This site asks a small protein to cover an uneven mixture of chemistry: aliphatic and aromatic side chains on helices and loops, a stretch of β-strand, and scattered acidic and basic groups. The target is the bifunctional nitric oxide dioxygenase/dihydropteridine reductase 2 of Pseudomonadota, possibly a single domain of it, and the binder was a 63-residue minibinder. Nothing was measured in a laboratory: the structures were predicted, and each effect was judged from the computed interface.

Target sequence: MDDTVELFPPSGEFVLIEGSKPLVLISGGVGITPTLAMAEAALQAGGRHVVFIHYARNAGAQAFQAVIDDWRERYAQFAAHVVYSEATAGDVPANTVTGLASTEHLQQWLPEDTDVEAYFLGPKPFMVFMKRALHELGVPDGQSHYEFFGPAEALA

Starting binder: RYYLYRLRVSSKDRFFAGVVIAEDEESFRKGLRILRRLARRYGLPRIYIGRVDGYWLAFAYRA

The two are predicted to dock like this:
Amino acid sequence: MDDTVELFPPSGEFVLIEGSKPLVLISGGVGITPTLAMAEAALQAGGRHVVFIHYARNAGAQAFQAVIDDWRERYAQFAAHVVYSEATAGDVPANTVTGLASTEHLQQWLPEDTDVEAYFLGPKPFMVFMKRALHELGVPDGQSHYEFFGPAEALA
Amino acid sequence: RYYLYRLRVSSKDRFFAGVVIAEDEESFRKGLRILRRLARRYGLPRIYIGRVDGYWLAFAYRA
Repeated sequence: MDDTVELFPPSGEFVLIEGSKPLVLISGGVGITPTLAMAEAALQAGGRHVVFIHYARNAGAQAFQAVIDDWRERYAQFAAHVVYSEATAGDVPANTVTGLASTEHLQQWLPEDTDVEAYFLGPKPFMVFMKRALHELGVPDGQSHYEFFGPAEALA
Repeated sequence: RYYLYRLRVSSKDRFFAGVVIAEDEESFRKGLRILRRLARRYGLPRIYIGRVDGYWLAFAYRA
């Protein structure tokens, strides 16, 4: 049980739909890793805007922040928003927001034309919220993609 | 404990990612050793390492 190597769904099925529509990648917690991989694949391919939104409880993703900052500088088509839900006693990094996931964030950060390909991964309550919020904002349901990713404890 | 995931990110080609999620640093080092070996075997040029919500994370991918 401990220290075993495991492969969990969706080990080959959560696949970026190719095309030119804007790409919206939304993650909670450990969901950041598949969305970072998708973001870089799309940025290297070029030809579409990428909006990357990441929610976490606290500022613990130092190396990932450096990656996101580097991409902000290198790719004009890339916009990234990092949100922490737990108040920190110290400074929050530049380019971050505090608070919970909200429809107002999506209204501000998504393109005005909601004909986009959206992908979201995170804990179950986050997924329920995002599915509803994207629908209410006008993202077509067939273009709103989600999967559970991570250990069971991370999804609760 | 650690988990190792293999992901296909694009349907067109051999692009894929390896991801390690670990609950503590010792487990992370074990998973990272395996991820580094996979990255060498499959020609994945970089490994990104970070922490999120108490987890140790690493991923490698080929775009």

Each mutant was built on the running best and compared with it. Substituted residues always belong to the binder, and the residues they touched belong to the target.

## Mutant 1: positions 52 and 57

Glycine went in place of Val52, which lay against the target's Gly29 and Phe64, and phenylalanine in place of Leu57, which touched Val30, Thr33 and Phe64. Predicted affinity fell. The pose shifted, Gly52 made no lasting contact, and Phe57 kept only Val30 and Thr33. Uncovering Phe64 may have been the cost, though neither substitution can be blamed separately.

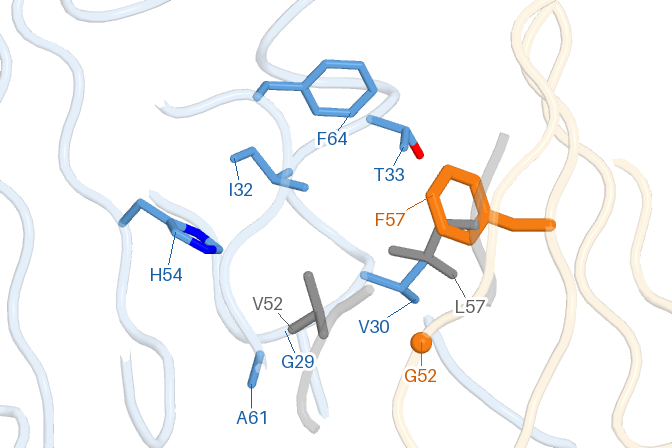
Gly52 and Phe57 near the target's Gly29, Val30, Thr33 and Phe64, with old side chains gray, new ones orange and target residues blue. In every panel, a dashed line is a polar contact in that particular model; the text goes by what most predictions agree on, which may be fewer bonds.

## Mutant 2: positions 4 and 5

This mutant had arginine in place of Leu4, which grazed the target's Val5, Glu6 and Leu7, and phenylalanine in place of Tyr5, which rested on Phe149 and Gly150. It ranked worse. Arg4 formed a salt bridge with Glu6, while Phe5 kept only Phe149. The new charge pair apparently did not offset the packing lost here and elsewhere.

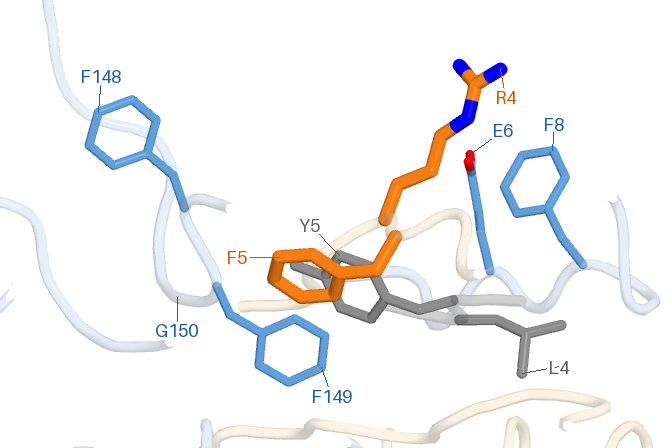
Arg4 and Phe5 near the target's Glu6, Phe149 and Gly150, with the old binder laid onto the new pose.

## Mutant 3: positions 4 and 63

Arginine went in place of both the lightly engaged Leu4 and Ala63, which touched the target's Gln44. The calculation strongly disfavored the pair. No reliable pose emerged, so contacts cannot explain the result.

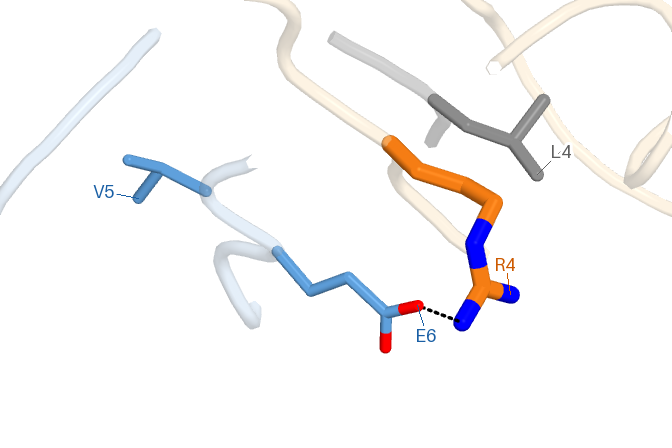
Arginine in place of Leu4, near the target's Val5 and Glu6.

## Mutant 4: position 57

Histidine was tried in place of Leu57, the residue against the target's Val30, Thr33 and Phe64. The modelled interaction got weaker. His57 kept those partners and hydrogen-bonded to Thr33, but the binder shifted, and its backbone bond to the target's Leu16 passed from Val9 to Arg8. The rearrangement may have cost more than the new bond gave.

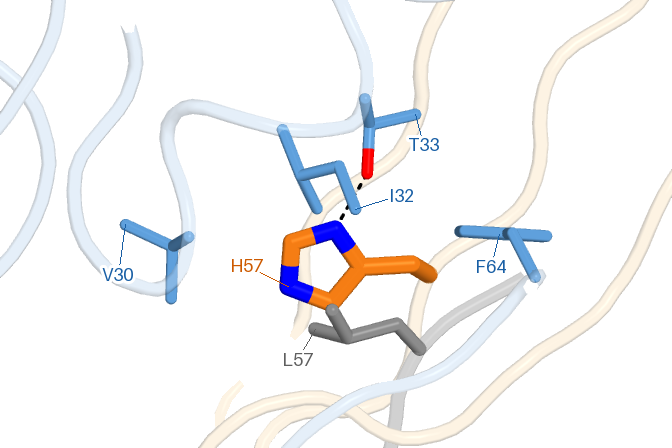
Histidine in place of Leu57, among the target's Val30, Thr33 and Phe64.

## Mutant 5: position 21

Arginine went in place of Ile21, which nestled among the target's Val30, Phe149 and Pro151. Predicted affinity fell sharply, and the model could not place the binder with confidence. A long, charged side chain probably suits this nonpolar patch poorly.

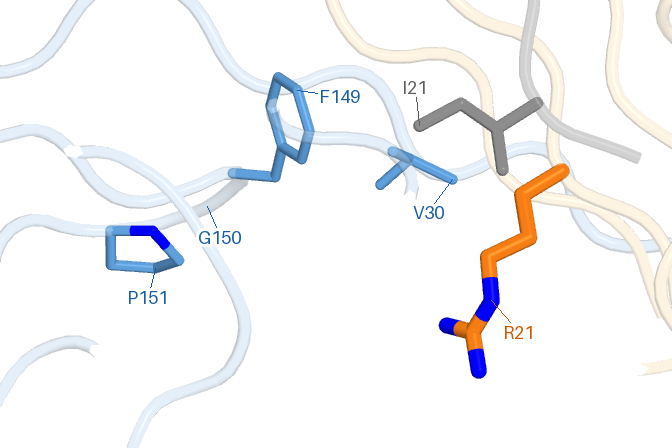
Arginine in place of Ile21, near the target's Val30, Phe149 and Pro151.

## Mutant 6: position 53

Tryptophan went in place of Asp53, a loop residue that touched the target's Ala56 and held Arg57 through hydrogen bonds and a salt bridge. This mutant ranked far worse and had no trustworthy pose. The likely reason is that a bulky, neutral ring cannot supply the charge pairing.

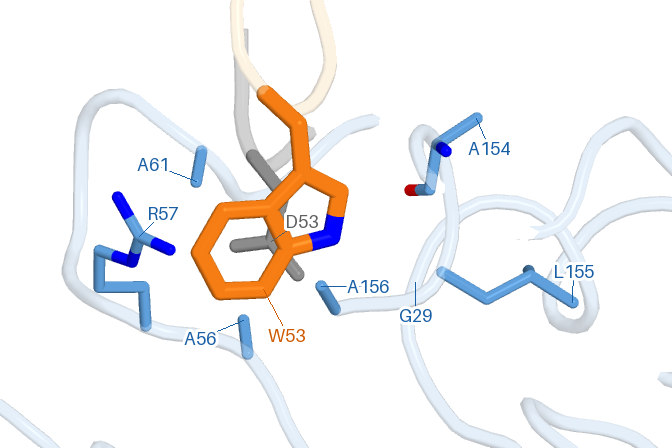
Tryptophan in place of Asp53, near the target's Ala56 and Arg57.

## Mutant 7: position 2

Phenylalanine in place of Tyr2 removed the hydroxyl from a ring lying on the target's Thr4. The calculation disfavored it. Phe2 touched Val5 instead, and the binder's distant Tyr48 and Asp53 lost hydrogen bonds. The local contacts offer no clear explanation.

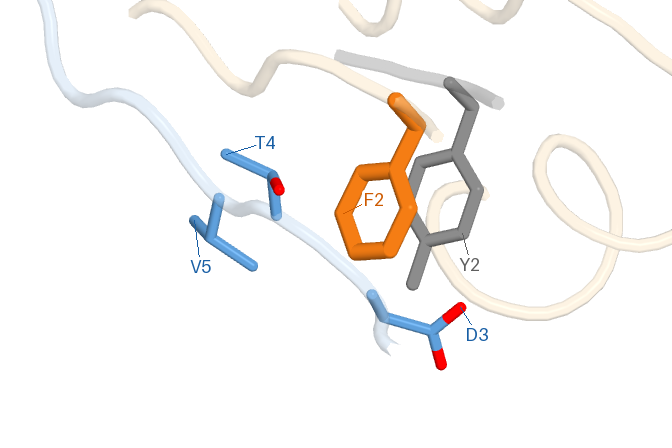
Phenylalanine in place of Tyr2, beside the target's Thr4 and Val5.

## Mutant 8: position 48

Glutamate went in place of Tyr48, which hydrogen-bonded to the target's Glu40 and leaned on Phe64 and Val67. Predicted affinity rose, and this became the running best. Glu48 kept the nonpolar contacts without the hydrogen bond. The binder's Val52, Tyr55 and Tyr61 gained Val30, Pro151 and Trp71 respectively, although Asp53 lost some contacts. Removing the ring may have let the sheet settle differently.

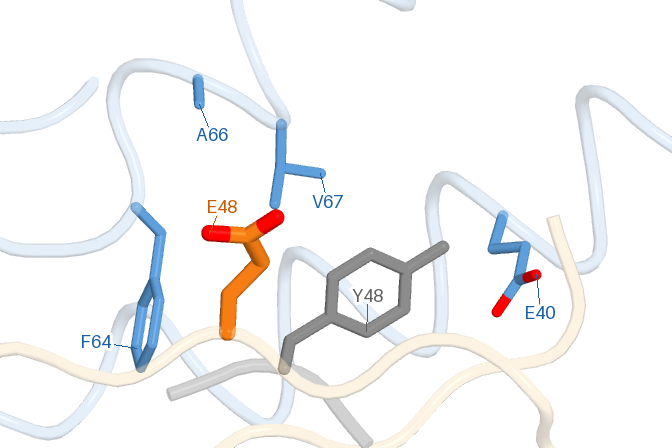
Glutamate in place of Tyr48, near the target's Glu40, Phe64 and Val67.

## Mutant 9: position 3

Tryptophan was put in place of Tyr3, which touched the target's Val5 and Pro151. The ranking was essentially unchanged, and the substitution was not kept. Trp3 touched only Pro151, while the binder's Arg1 gained a salt bridge to Glu153, perhaps an even trade.

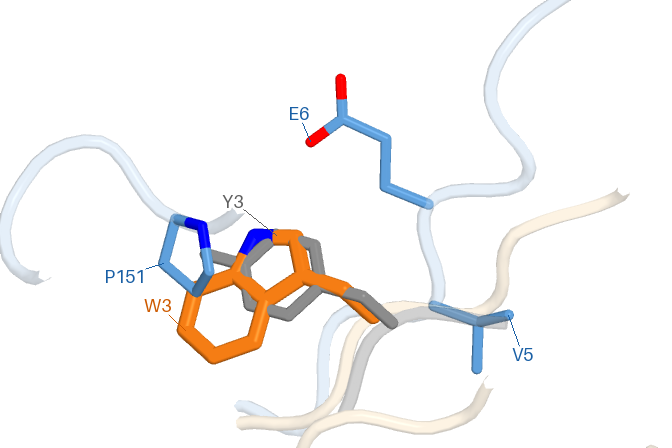
Tryptophan in place of Tyr3, near the target's Val5 and Pro151.

## Mutant 10: positions 3 and 6

Tryptophan in place of Tyr3, on the target's Val5 and Pro151, was combined with valine in place of Arg6, which paired with Glu6 and touched Phe8. The modelled interaction got stronger, and both were carried forward. Trp3 lay on Thr4 and Pro151. Val6 touched the target's Leu7 and made backbone hydrogen bonds with Glu6 and Phe8. Since tryptophan alone had been neutral, valine appears to have made the difference, at least alongside Trp3. Its β-branched side chain favors an extended backbone, which suits strand pairing.

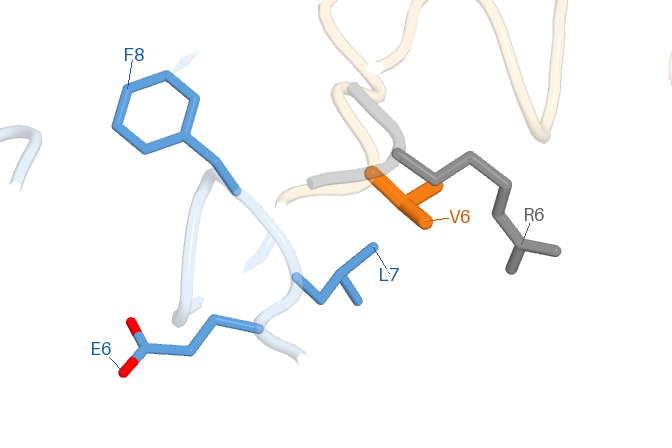
Valine in place of Arg6, beside the target's Glu6, Leu7 and Phe8.

## Mutant 11: positions 3 and 61

Tyrosine returned in place of Trp3, which lay on the target's Thr4 and Pro151, and arginine went in place of Tyr61, which touched Glu40, Val67 and Trp71. The pair ranked far worse. In a shifted pose, Tyr3 touched Glu6 and Pro151, while Arg61 lost Val67 and came close to the target's Arg74. Charge repulsion is a plausible cause, but Arg61 was never tested alone.

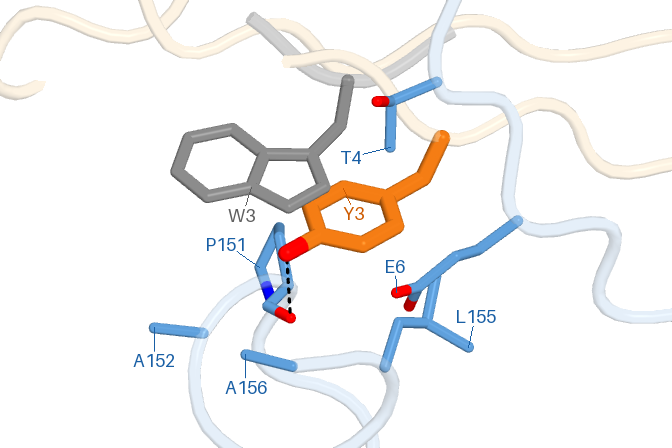
Tyrosine in place of Trp3, near the target's Thr4, Glu6 and Pro151.

## Mutant 12: position 48

Leucine went in place of Glu48, which rested on the target's Phe64 and Val67. Predicted affinity fell. Leu48 kept both and added Ala63, but the binder's Val52 lost Val30 and Tyr61 lost Trp71, contacts that had arrived with glutamate. This position may matter more for how the sheet sits than for the nonpolar surface it buries.

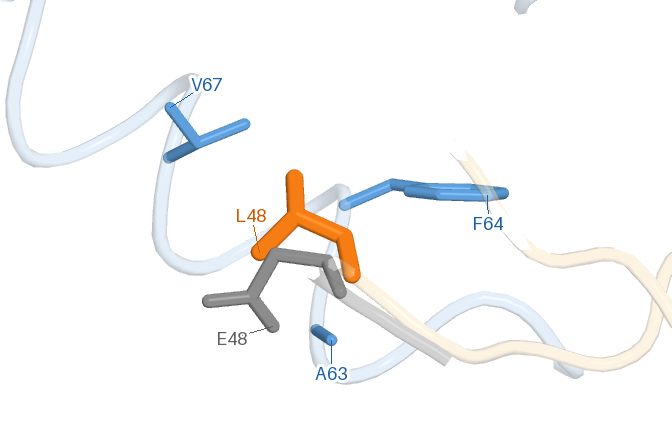
Leucine in place of Glu48, against the target's Ala63, Phe64 and Val67.

## Mutant 13: positions 9 and 48

Asparagine went in place of Val9, which touched the target's Ala37 and Met38 and bonded through its backbone to Leu16. Tyrosine also went in place of Glu48, on Phe64 and Val67. The modelled interaction got much weaker. The binder shifted, leaving Asn9 against only Glu18 and Tyr48 against only Phe64. A polar residue may have dislodged the strand, though the tyrosine could share the blame.

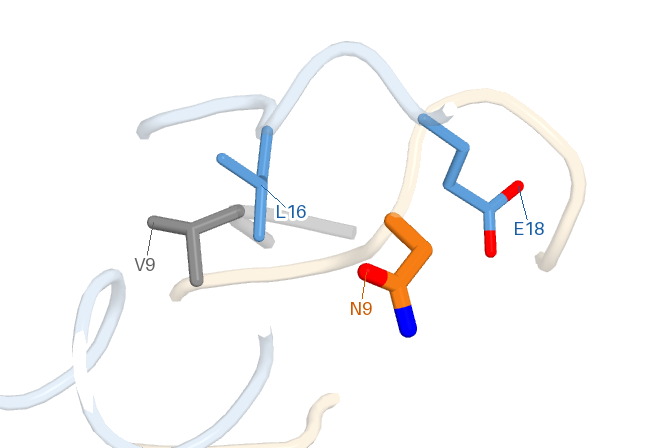
Asparagine in place of Val9, near the target's Leu16 and Glu18, with the old binder laid onto the new pose.

## Mutant 14: positions 16 and 48

This mutant carried isoleucine in place of Phe16, which had no persistent target contact, and tyrosine in place of Glu48, on the target's Phe64 and Val67. It was strongly disfavored by the calculation. Ile16 also stayed clear of the target and Tyr48 kept both partners, but the binder's Phe59 and Tyr61 lost packing. That fits a preference for glutamate at 48, although Ile16 may have disturbed the binder's own fold.

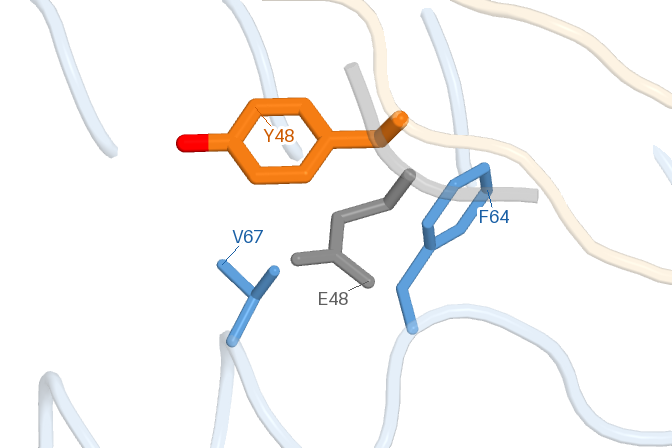
Tyrosine in place of Glu48, beside the target's Phe64 and Val67.

## Mutant 15: position 57

Histidine was tried again in place of Leu57, which now touched the target's Val30 and Phe64. The mutant ranked better and became the running best. His57 kept both partners, and both touched and hydrogen-bonded to Thr33. The pose shifted, moving the binder's Trp3 from Pro151 onto Ser11, Glu153 and Ala154. Mutant 4 had made the same hydrogen bond, so that bond alone cannot explain the gain. Trp3, Val6 and Glu48, acquired since, may have made the shift favorable.

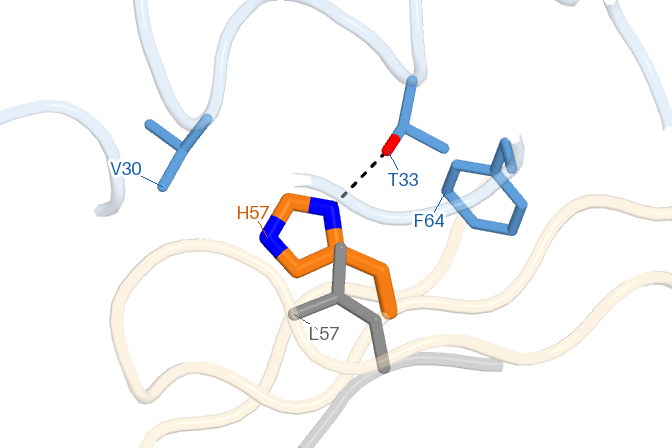
Histidine in place of Leu57, with the target's Val30, Thr33 and Phe64.

## Mutant 16: position 10

Arginine went in place of Ser10, a loop residue hydrogen-bonded to the backbone of the target's Leu16 and Glu18. Predicted affinity fell steeply. Arg10 kept the Leu16 bond and touched Val15, but lost the Glu18 bond, and the binder's Arg1 and Trp3 let go of Glu153. A short hydroxyl side chain probably fits this close approach to the backbone better.

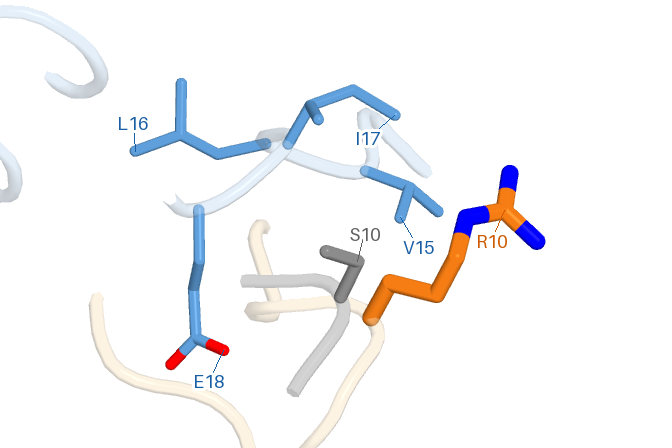
Arginine in place of Ser10, along the target's Val15, Leu16 and Glu18.

## Mutant 17: positions 9 and 21

Serine went in place of Val9, now against the target's Leu16 and Glu18, and histidine in place of Ile21, now against Ala154. The modelled interaction got weaker. Ser9 hydrogen-bonded to Glu18 but left Leu16, and His21 touched Val30 and Phe149. The binder's Trp3 lost packing and Lys12 lost its salt bridge to Glu18. These losses probably outweighed the gains, but the substitutions were not separated.

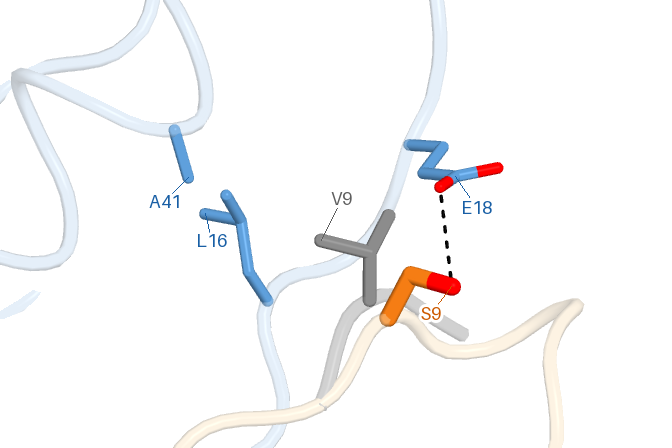
Serine in place of Val9, near the target's Leu16 and Glu18.

## What the target wants

The best design overall was mutant 15, carrying Trp3, Val6, Glu48 and His57. It ranked far better than the start and had a confidently predicted interface.

Final binder: RYWLYVLRVSSKDRFFAGVVIAEDEESFRKGLRILRRLARRYGLPRIEIGRVDGYWHAFAYRA

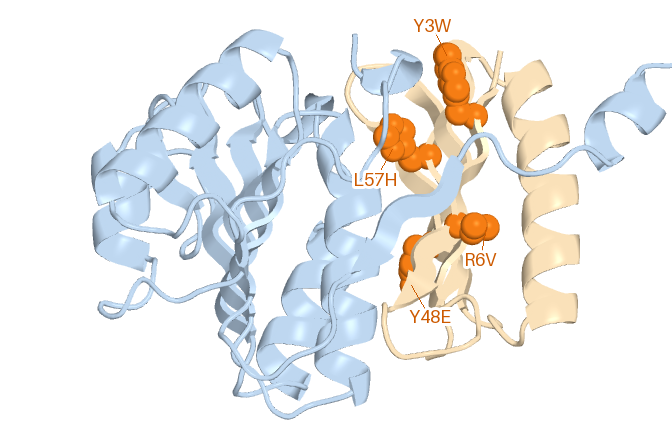
The final complex, with the target pale blue, the binder pale orange and the side chains that differ from the start as orange spheres.

The predictions favor a binder whose first strand pairs with the target's backbone from Ser11 to Leu16, using binder positions 4, 6, 8 and 10. Valine was preferred over arginine at 6, with tryptophan at 3, and serine over arginine at 10. Nonpolar residues at 9 and 21 look safest, although only arginine at 21 was tested alone.

The binder's sheet covered the target's Val30, Thr33, Phe64, Val67 and Trp71 with Glu48, Val52, His57, Phe59 and Tyr61. The calculation preferred glutamate to tyrosine or leucine at 48, and histidine at 57 only once the other substitutions were present. Around the rim, the binder's Asp53 paired with the target's Arg57, Arg1 with Glu153, Arg8 with Glu13, and Lys12 with Glu18.

The predictions argue against arginine at 10 or 21, tryptophan at 53, phenylalanine at 2 and, less certainly, a positive charge at 61 near the target's Arg74. A new salt bridge or hydrogen bond did not guarantee a better ranking, so each substitution is best judged by the whole modelled pose it produces.